The starting design is a 123-residue nanobody modelled against bS20, a protein of the bacterial small ribosomal subunit.

Target sequence: MANKPVKKNLSALKRMRQSEKRHERNQAVKSAVKTMTKKFNEVLRGGNEEEIQKVYRDIIKLLDKASSKNILHRNNSSRRISTISRKLHKYLSGKAA

Starting nanobody: QVQLVESGGGLVQAGGSLRLSCAASGFTSNDREVGWYRQAPGKEREFVAAIDEGRGSTYYADSVKGRFTISRDNAKNTVYLQMNSLKPEDTAVYYCAVIDLSPPSSSKLNVYWGQGTQVTVSS

Predicted starting complex, target first:
Amino acid sequence: MANKPVKKNLSALKRMRQSEKRHERNQAVKSAVKTMTKKFNEVLRGGNEEEIQKVYRDIIKLLDKASSKNILHRNNSSRRISTISRKLHKYLSGKAA
Amino acid sequence: QVQLVESGGGLVQAGGSLRLSCAASGFTSNDREVGWYRQAPGKEREFVAAIDEGRGSTYYADSVKGRFTISRDNAKNTVYLQMNSLKPEDTAVYYCAVIDLSPPSSSKLNVYWGQGTQVTVSS
């Protein structure tokens, strides 16, 4: 039986560290999306339109950036953007013209 | 000054199609969304579809997904709503609206509404 020592591969160690970093970044992005979505729902209920506009653009920028950096799949980001856009448009549909 | 002109409404049989147009002029920024809304008699105005002019992304109400398509002709500053497989419950006045998302100079969302175009779907 050939008993060869197991050597740590420098490329394997690098890949492991990069995978852990990506995982932490992905979790942080998911948390930020959740937090900003809660904030958006809150500002919609309050009707502060300056905050509504700001939070809306911030969420879209976050999701676009996450998609472009492959943190989130493009379809996932598109679905999430669609949800918040529909909420904004529902708010607008209820306003007097 | 800002102007929105809707067109393309009319009377159509159930199962038919119509194409609405929203021609927008007087805007100084491309950071905006254009939306279609509708209001049937005795009902609240509801969202139908929207397009982000900068990103080209499209959004739809669940009730119209797969039947309606929103699109844009950048050369003419015109947004279209293609309505296929029309149903009597689609009968409403359809409004175009532009939401200016550029950095605000005031504490208010800048939303510009058209005058509306009637769509009537007979059974």

The nanobody lies across the target's helices, using its framework as well as its three CDR loops. CDR1 meets target Tyr56 and Arg57, CDR2 reaches Asp64 and the stretch around Ser82, and CDR3 runs past Glu49, Gln53 and Leu92. The binder's Tyr37, Phe47 and Ala50 gather around target His89. Numbering is sequential along each chain, with no antibody scheme. All structures and effects on binding here are computed rather than measured. Each trial is compared with the baseline, the best design so far.

## Trial 1: positions 55 and 103

Binder arginine 55 goes to serine and proline 103 to valine. The arginine forms a salt bridge with target Asp64, while the proline grazes Gln53. If tested, the pair should come out far behind the baseline. The binder can no longer be placed reliably. Losing the salt bridge is a plausible cause, but the swaps cannot be separated.

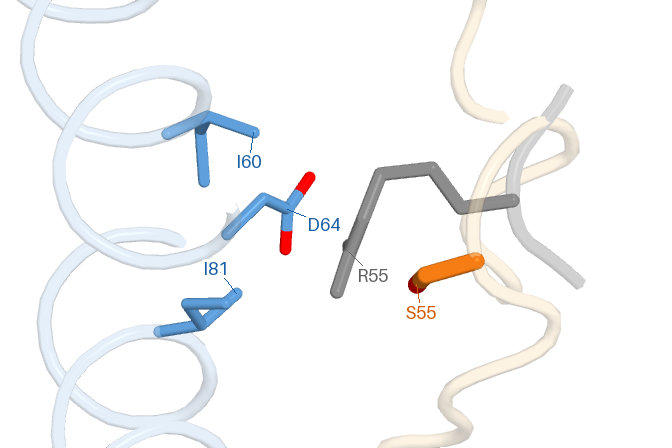
Arginine 55 to serine, with the old side chain gray, the new one orange, and target Ile60, Asp64 and Ile81 blue. These views use one predicted model apiece and draw its polar contacts as dashes; the text counts only contacts that most of the models share.

## Trial 2: position 109

In CDR3, leucine 109, which rests against target Glu49 and Gln53, goes to tryptophan. Relative to the baseline, predicted binding is neither stronger nor weaker, so leucine stays. The ring also reaches target Ile52 and Leu88, but binder Trp113 leaves target Ala97, perhaps offsetting the gain.

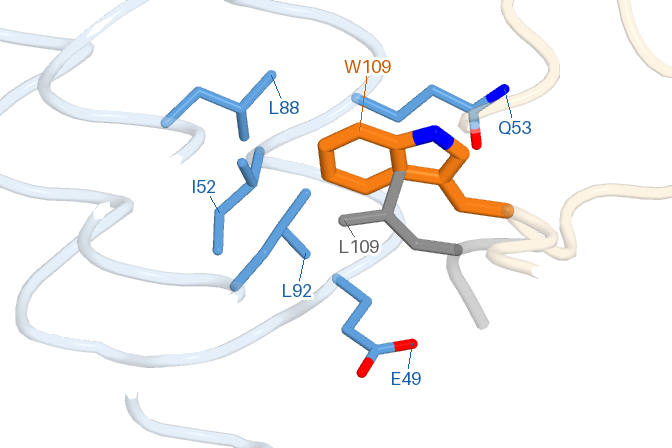
Leucine 109 to tryptophan among target Glu49, Ile52, Gln53, Leu88 and Leu92.

## Trial 3: position 33

In CDR1, glutamate 33, hydrogen-bonded to target Tyr56 and His89, goes to leucine. The predicted outcome is a large loss of engagement, and no dependable pose emerges. Leucine's side chain cannot hydrogen-bond, which suggests that this site needs a polar group.

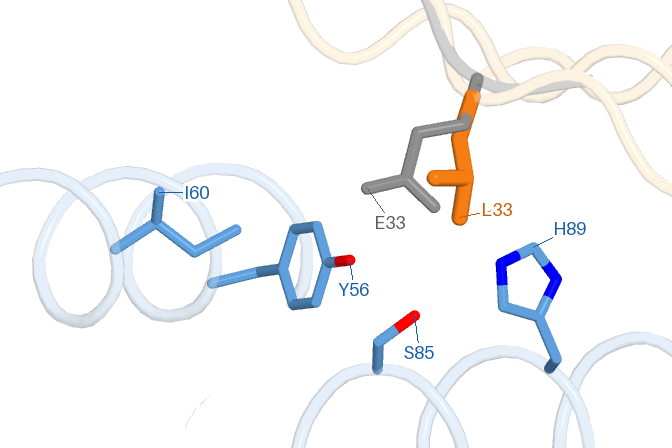
Glutamate 33 to leucine, overlaid on the earlier pose, near target Tyr56 and His89.

## Trial 4: position 99

Isoleucine 99 in CDR3, which lies against target His89 and Leu92, goes to phenylalanine. In a test, this swap should fall far behind the baseline. The modelled complex is too uncertain to supply new contacts, so the cause remains open.

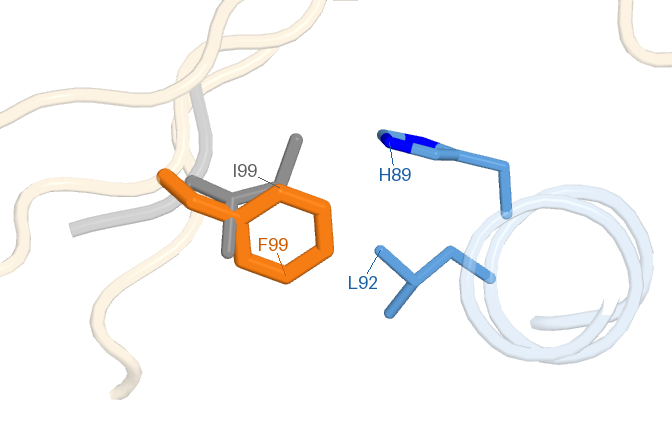
Isoleucine 99 to phenylalanine, overlaid on the earlier pose, beside target His89 and Leu92.

## Trial 5: position 109

Binder leucine 109 goes to valine. The leucine touches target Glu49 and Gln53, and its backbone hydrogen-bonds to Glu49. The swap makes the predicted interaction stronger, and this becomes the baseline.

Valine only brushes Gln53, but the pose shifts. Framework Arg45 now meets target Leu92 and Ala96, and binder Phe47 gains a backbone hydrogen bond with target Ser93, although some packing against His89 and Leu92 goes. The benefit probably comes from this repositioning.

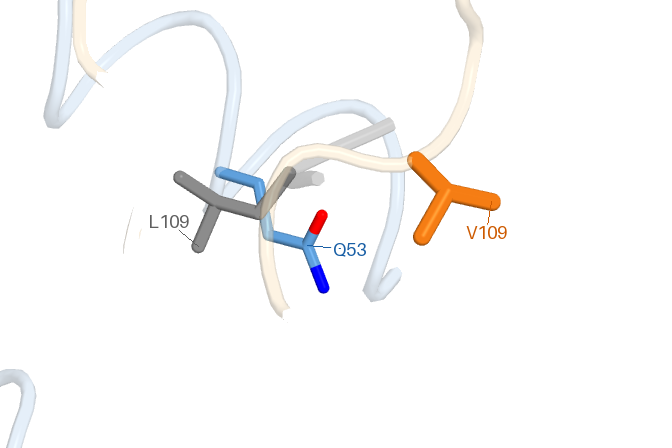
Leucine 109 to valine near target Gln53, with the old binder overlaid on the new pose.

## Trial 6: positions 33 and 101

Binder glutamate 33 goes to glutamine and leucine 101 to phenylalanine. The glutamate hydrogen-bonds to target Tyr56 and His89, and the leucine now touches Ile60. The computed outcome is improved engagement, and both swaps are carried forward.

Glutamine keeps the hydrogen bonds. Phe101 settles against target Gln53, Tyr56 and Leu88, with a backbone hydrogen bond to Arg57, while binder Arg45 gives up its recent contacts. Broader aromatic packing may help, but this trial alone cannot divide the credit.

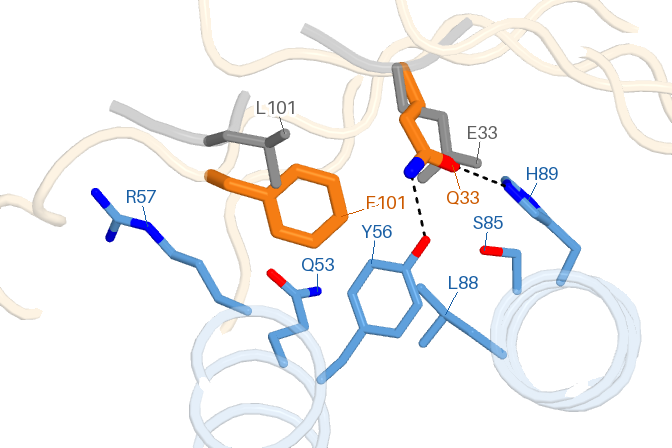
Leucine 101 to phenylalanine and glutamate 33 to glutamine near target Gln53, Tyr56, Leu88 and His89, with the old binder overlaid on the new pose.

## Trial 7: position 33

Binder glutamine 33, hydrogen-bonded to target Tyr56 and His89, goes back to glutamate. If tested, this should come out behind the baseline, so glutamine stays.

Glutamate keeps those bonds and even adds a salt bridge to target Arg57, while binder Phe101 loses its backbone bond to that arginine. Possibly, stripping water from a charged group costs more than the bridge repays.

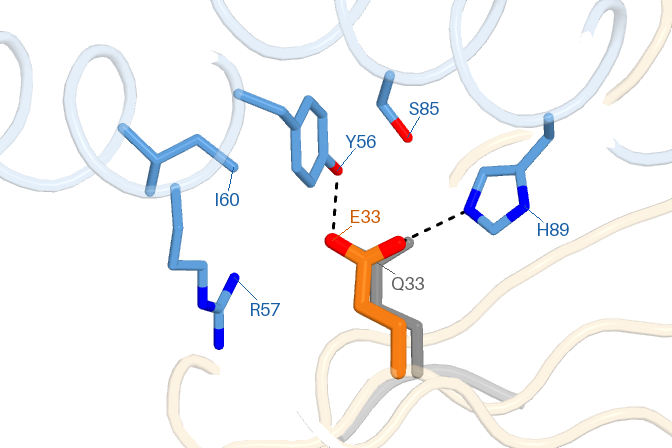
Glutamine 33 to glutamate beside target Tyr56, Arg57 and His89.

## Trial 8: position 109

Binder valine 109, in glancing contact with target Gln53, goes back to leucine. Relative to the baseline, the modelled interaction is stronger, and leucine is carried forward.

It lies against target Glu49, Gln53 and Tyr91 and restores the backbone hydrogen bond to Glu49, though binder Phe101 loses its bond to target Arg57. The longer reach probably helps. Since trial 5 favored valine, the preference seems to depend on the intervening swaps at 33 and 101.

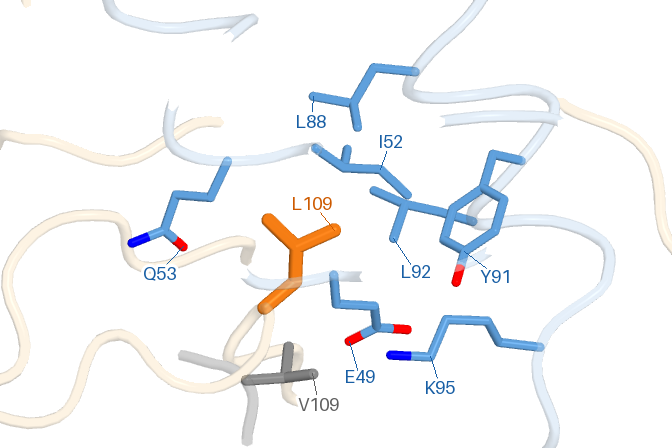
Valine 109 to leucine among target Glu49, Gln53 and Tyr91.

## Trial 9: position 109

Binder leucine 109, now against target Glu49, Gln53 and Tyr91, goes to tyrosine. The predicted outcome is essentially no change, and leucine stays. Tyrosine trades Tyr91 for target Ile52 and Leu92, and binder Lys108 gains a salt bridge with target Glu49. The two arrangements appear to be of similar worth.

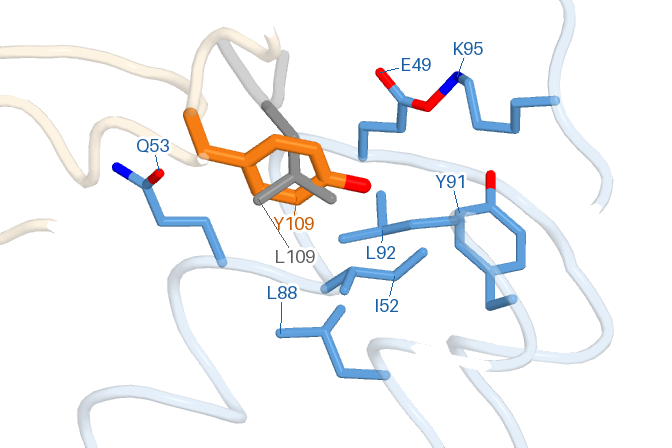
Leucine 109 to tyrosine among target Glu49, Ile52, Gln53, Tyr91 and Leu92.

## Trial 10: position 59

In CDR2, tyrosine 59, which covers target Ser82 and Ser85, goes to asparagine. Put to a test, the swap should trail the baseline. Asparagine hydrogen-bonds to target Ser82 and Arg86, but binder Arg45 loses its bonds to target Ser93. The new polar contacts apparently cannot replace a broad ring lying on the helix.

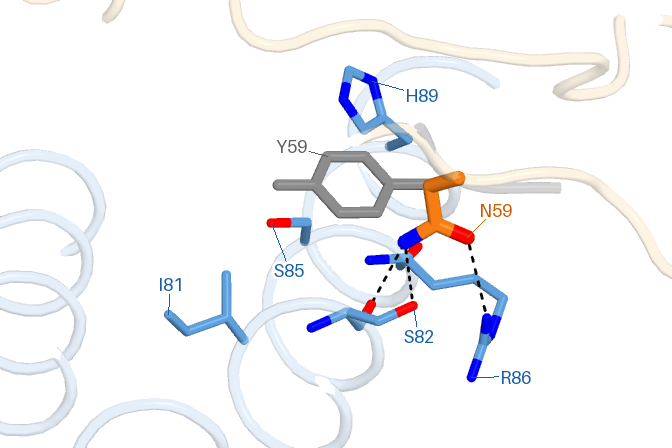
Tyrosine 59 to asparagine beside target Ser82, Ser85 and Arg86.

## Trial 11: positions 106 and 107

In CDR3, serine 106 goes to arginine and serine 107 to glycine. The first skims target Glu50 and Gln53, the second Glu49 and Glu50. Together the swaps leave predicted binding about as strong as the baseline's, and neither is kept. Despite the nearby glutamates, arginine finds no lasting partner, and glycine makes only light contact, so these positions look peripheral.

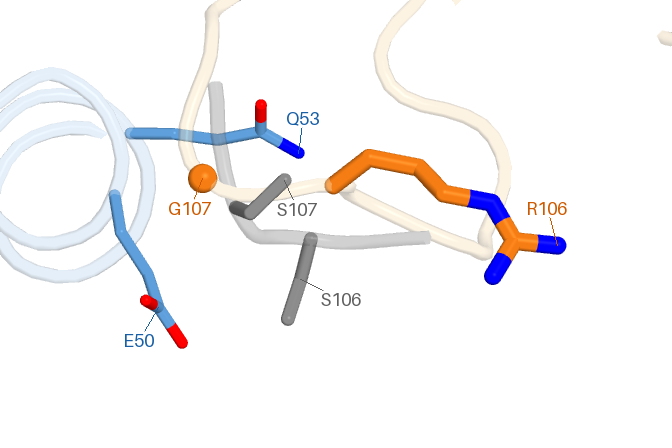
Serine 106 to arginine and serine 107 to glycine near target Glu50 and Gln53.

## Trial 12: position 108

Binder lysine 108, which leans on target Glu49, goes to arginine. The computed outcome is no real change in engagement, so lysine stays. Arginine makes the same contact, suggesting that either long, positive side chain serves.

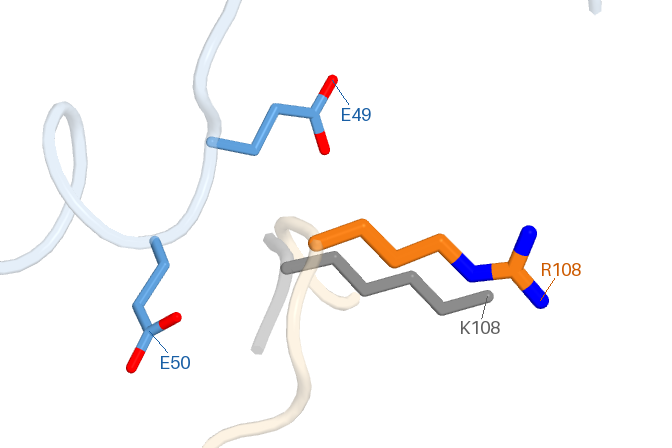
Lysine 108 to arginine beside target Glu49 and Glu50.

## Trial 13: position 30

In CDR1, asparagine 30, which has no consistent partner on the target, goes to aspartate. If tested, this should come out level with the baseline, and it is not kept. Binder Phe101 regains its backbone bond to target Arg57, but the aspartate stays unengaged, probably too distant to matter.

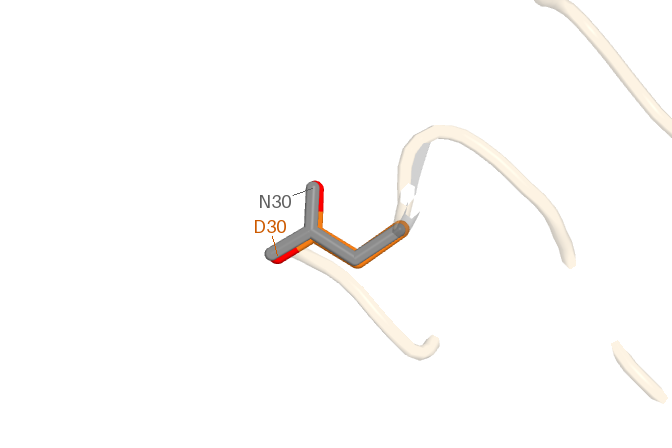
Asparagine 30 to aspartate, with no target residue close enough to draw.

## Trial 14: position 99

Binder isoleucine 99, still against target His89 and Leu92, goes to tyrosine. The expected interaction is neither stronger nor weaker, so isoleucine stays.

Tyrosine contacts target Leu88 and Leu92 and hydrogen-bonds to Gln53, but leaves His89, apparently an even trade. Bulk alone therefore cannot explain phenylalanine's result in trial 4. Either the hydroxyl or the changed baseline could make the difference.

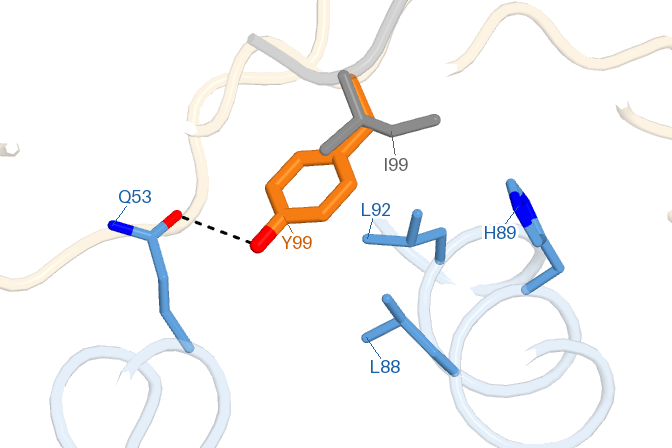
Isoleucine 99 to tyrosine among target Gln53, Leu88, His89 and Leu92.

## Trial 15: position 59

Binder tyrosine 59, lying over target Ser82 and Ser85, goes to serine. The outcome for predicted engagement is a large loss. Serine reaches only Ser82, and binder Arg45 loses a backbone bond with target Ser93, although CDR3 gains some contacts. As with asparagine, the missing ring is the likely cause.

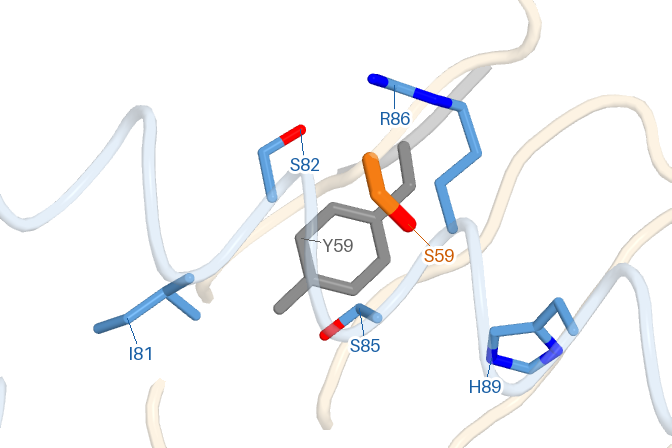
Tyrosine 59 to serine beside target Ser82 and Ser85.

## Trial 16: positions 101 and 109

Binder phenylalanine 101 goes to asparagine and leucine 109 to lysine. The ring touches target Gln53, Tyr56, Arg57 and Leu88, and the leucine touches Glu49, Gln53 and Tyr91. If tested, the pair should land far behind the baseline.

The pose shifts. Asparagine contacts only Tyr56 and Arg57, lysine finds no stable partner, and binder Asp31 loses its salt bridge to target Arg57. Lost hydrophobic packing probably explains the result, though neither swap can be blamed alone.

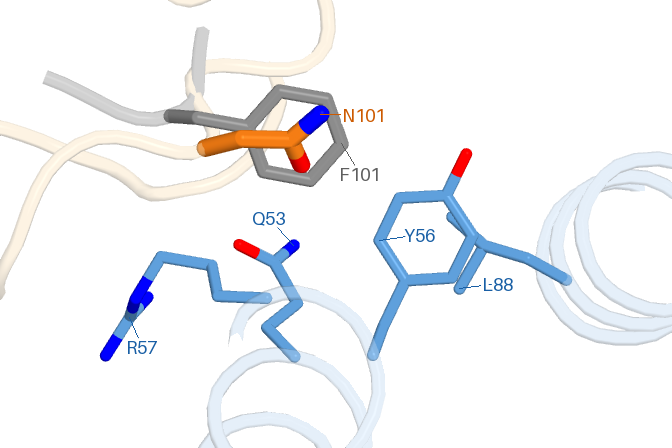
Phenylalanine 101 to asparagine among target Gln53, Tyr56, Arg57 and Leu88.

## Trial 17: position 109

Binder leucine 109, against target Glu49, Gln53 and Tyr91, goes to tryptophan, now alongside the swaps at 33 and 101. Relative to the baseline, predicted binding is about the same, and leucine stays. The ring exchanges Tyr91 for target Ile52, Leu88 and Leu92, and binder Phe47 reaches target Lys90. The site seems to accommodate extra bulk without rewarding it.

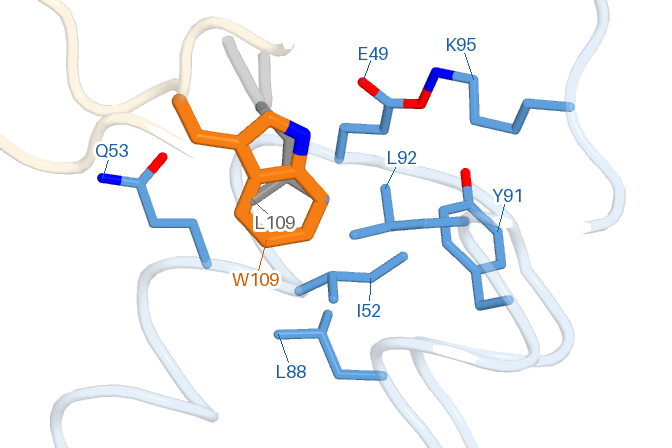
Leucine 109 to tryptophan among target Glu49, Ile52, Gln53, Leu88, Tyr91 and Leu92.

## The best design and what the target wants

The best design overall comes from trial 8: QVQLVESGGGLVQAGGSLRLSCAASGFTSNDRQVGWYRQAPGKEREFVAAIDEGRGSTYYADSVKGRFTISRDNAKNTVYLQMNSLKPEDTAVYYCAVIDFSPPSSSKLNVYWGQGTQVTVSS

It differs from the start only by glutamate 33 to glutamine and leucine 101 to phenylalanine, yet it is predicted to bind far better, with a confidently modelled interface.

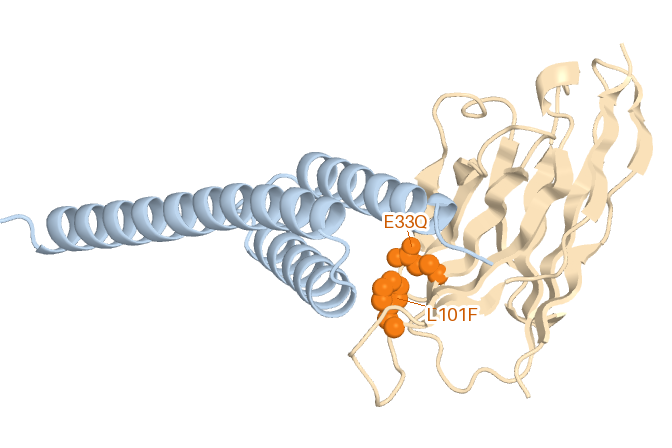
The final complex, with the target pale blue, the binder pale orange and the changed side chains, Gln33 and Phe101, as orange spheres.

The predictions favor a neutral hydrogen-bonding side chain at binder position 33, facing target Tyr56 and His89, and tyrosine at 59, over target Ser82 and Ser85. They also favor hydrophobic side chains in CDR3: isoleucine or tyrosine at 99, phenylalanine at 101 (never varied alone), and leucine at 109, where aromatic rings do about as well. Around these, the best model keeps salt bridges from binder Asp31 and Arg55 to target Arg57 and Asp64, respectively, and framework aromatics against target His89.

The predictions argue against leucine at 33, small polar residues at 59, polar replacements at 101 and 109 together and, at least in the starting design, phenylalanine at 99 or the paired swaps at 55 and 103. The swaps at 30 and 106 to 108 make little difference. An added salt bridge or hydrogen bond does not guarantee better predicted binding, and a preference at one position deserves rechecking once others change.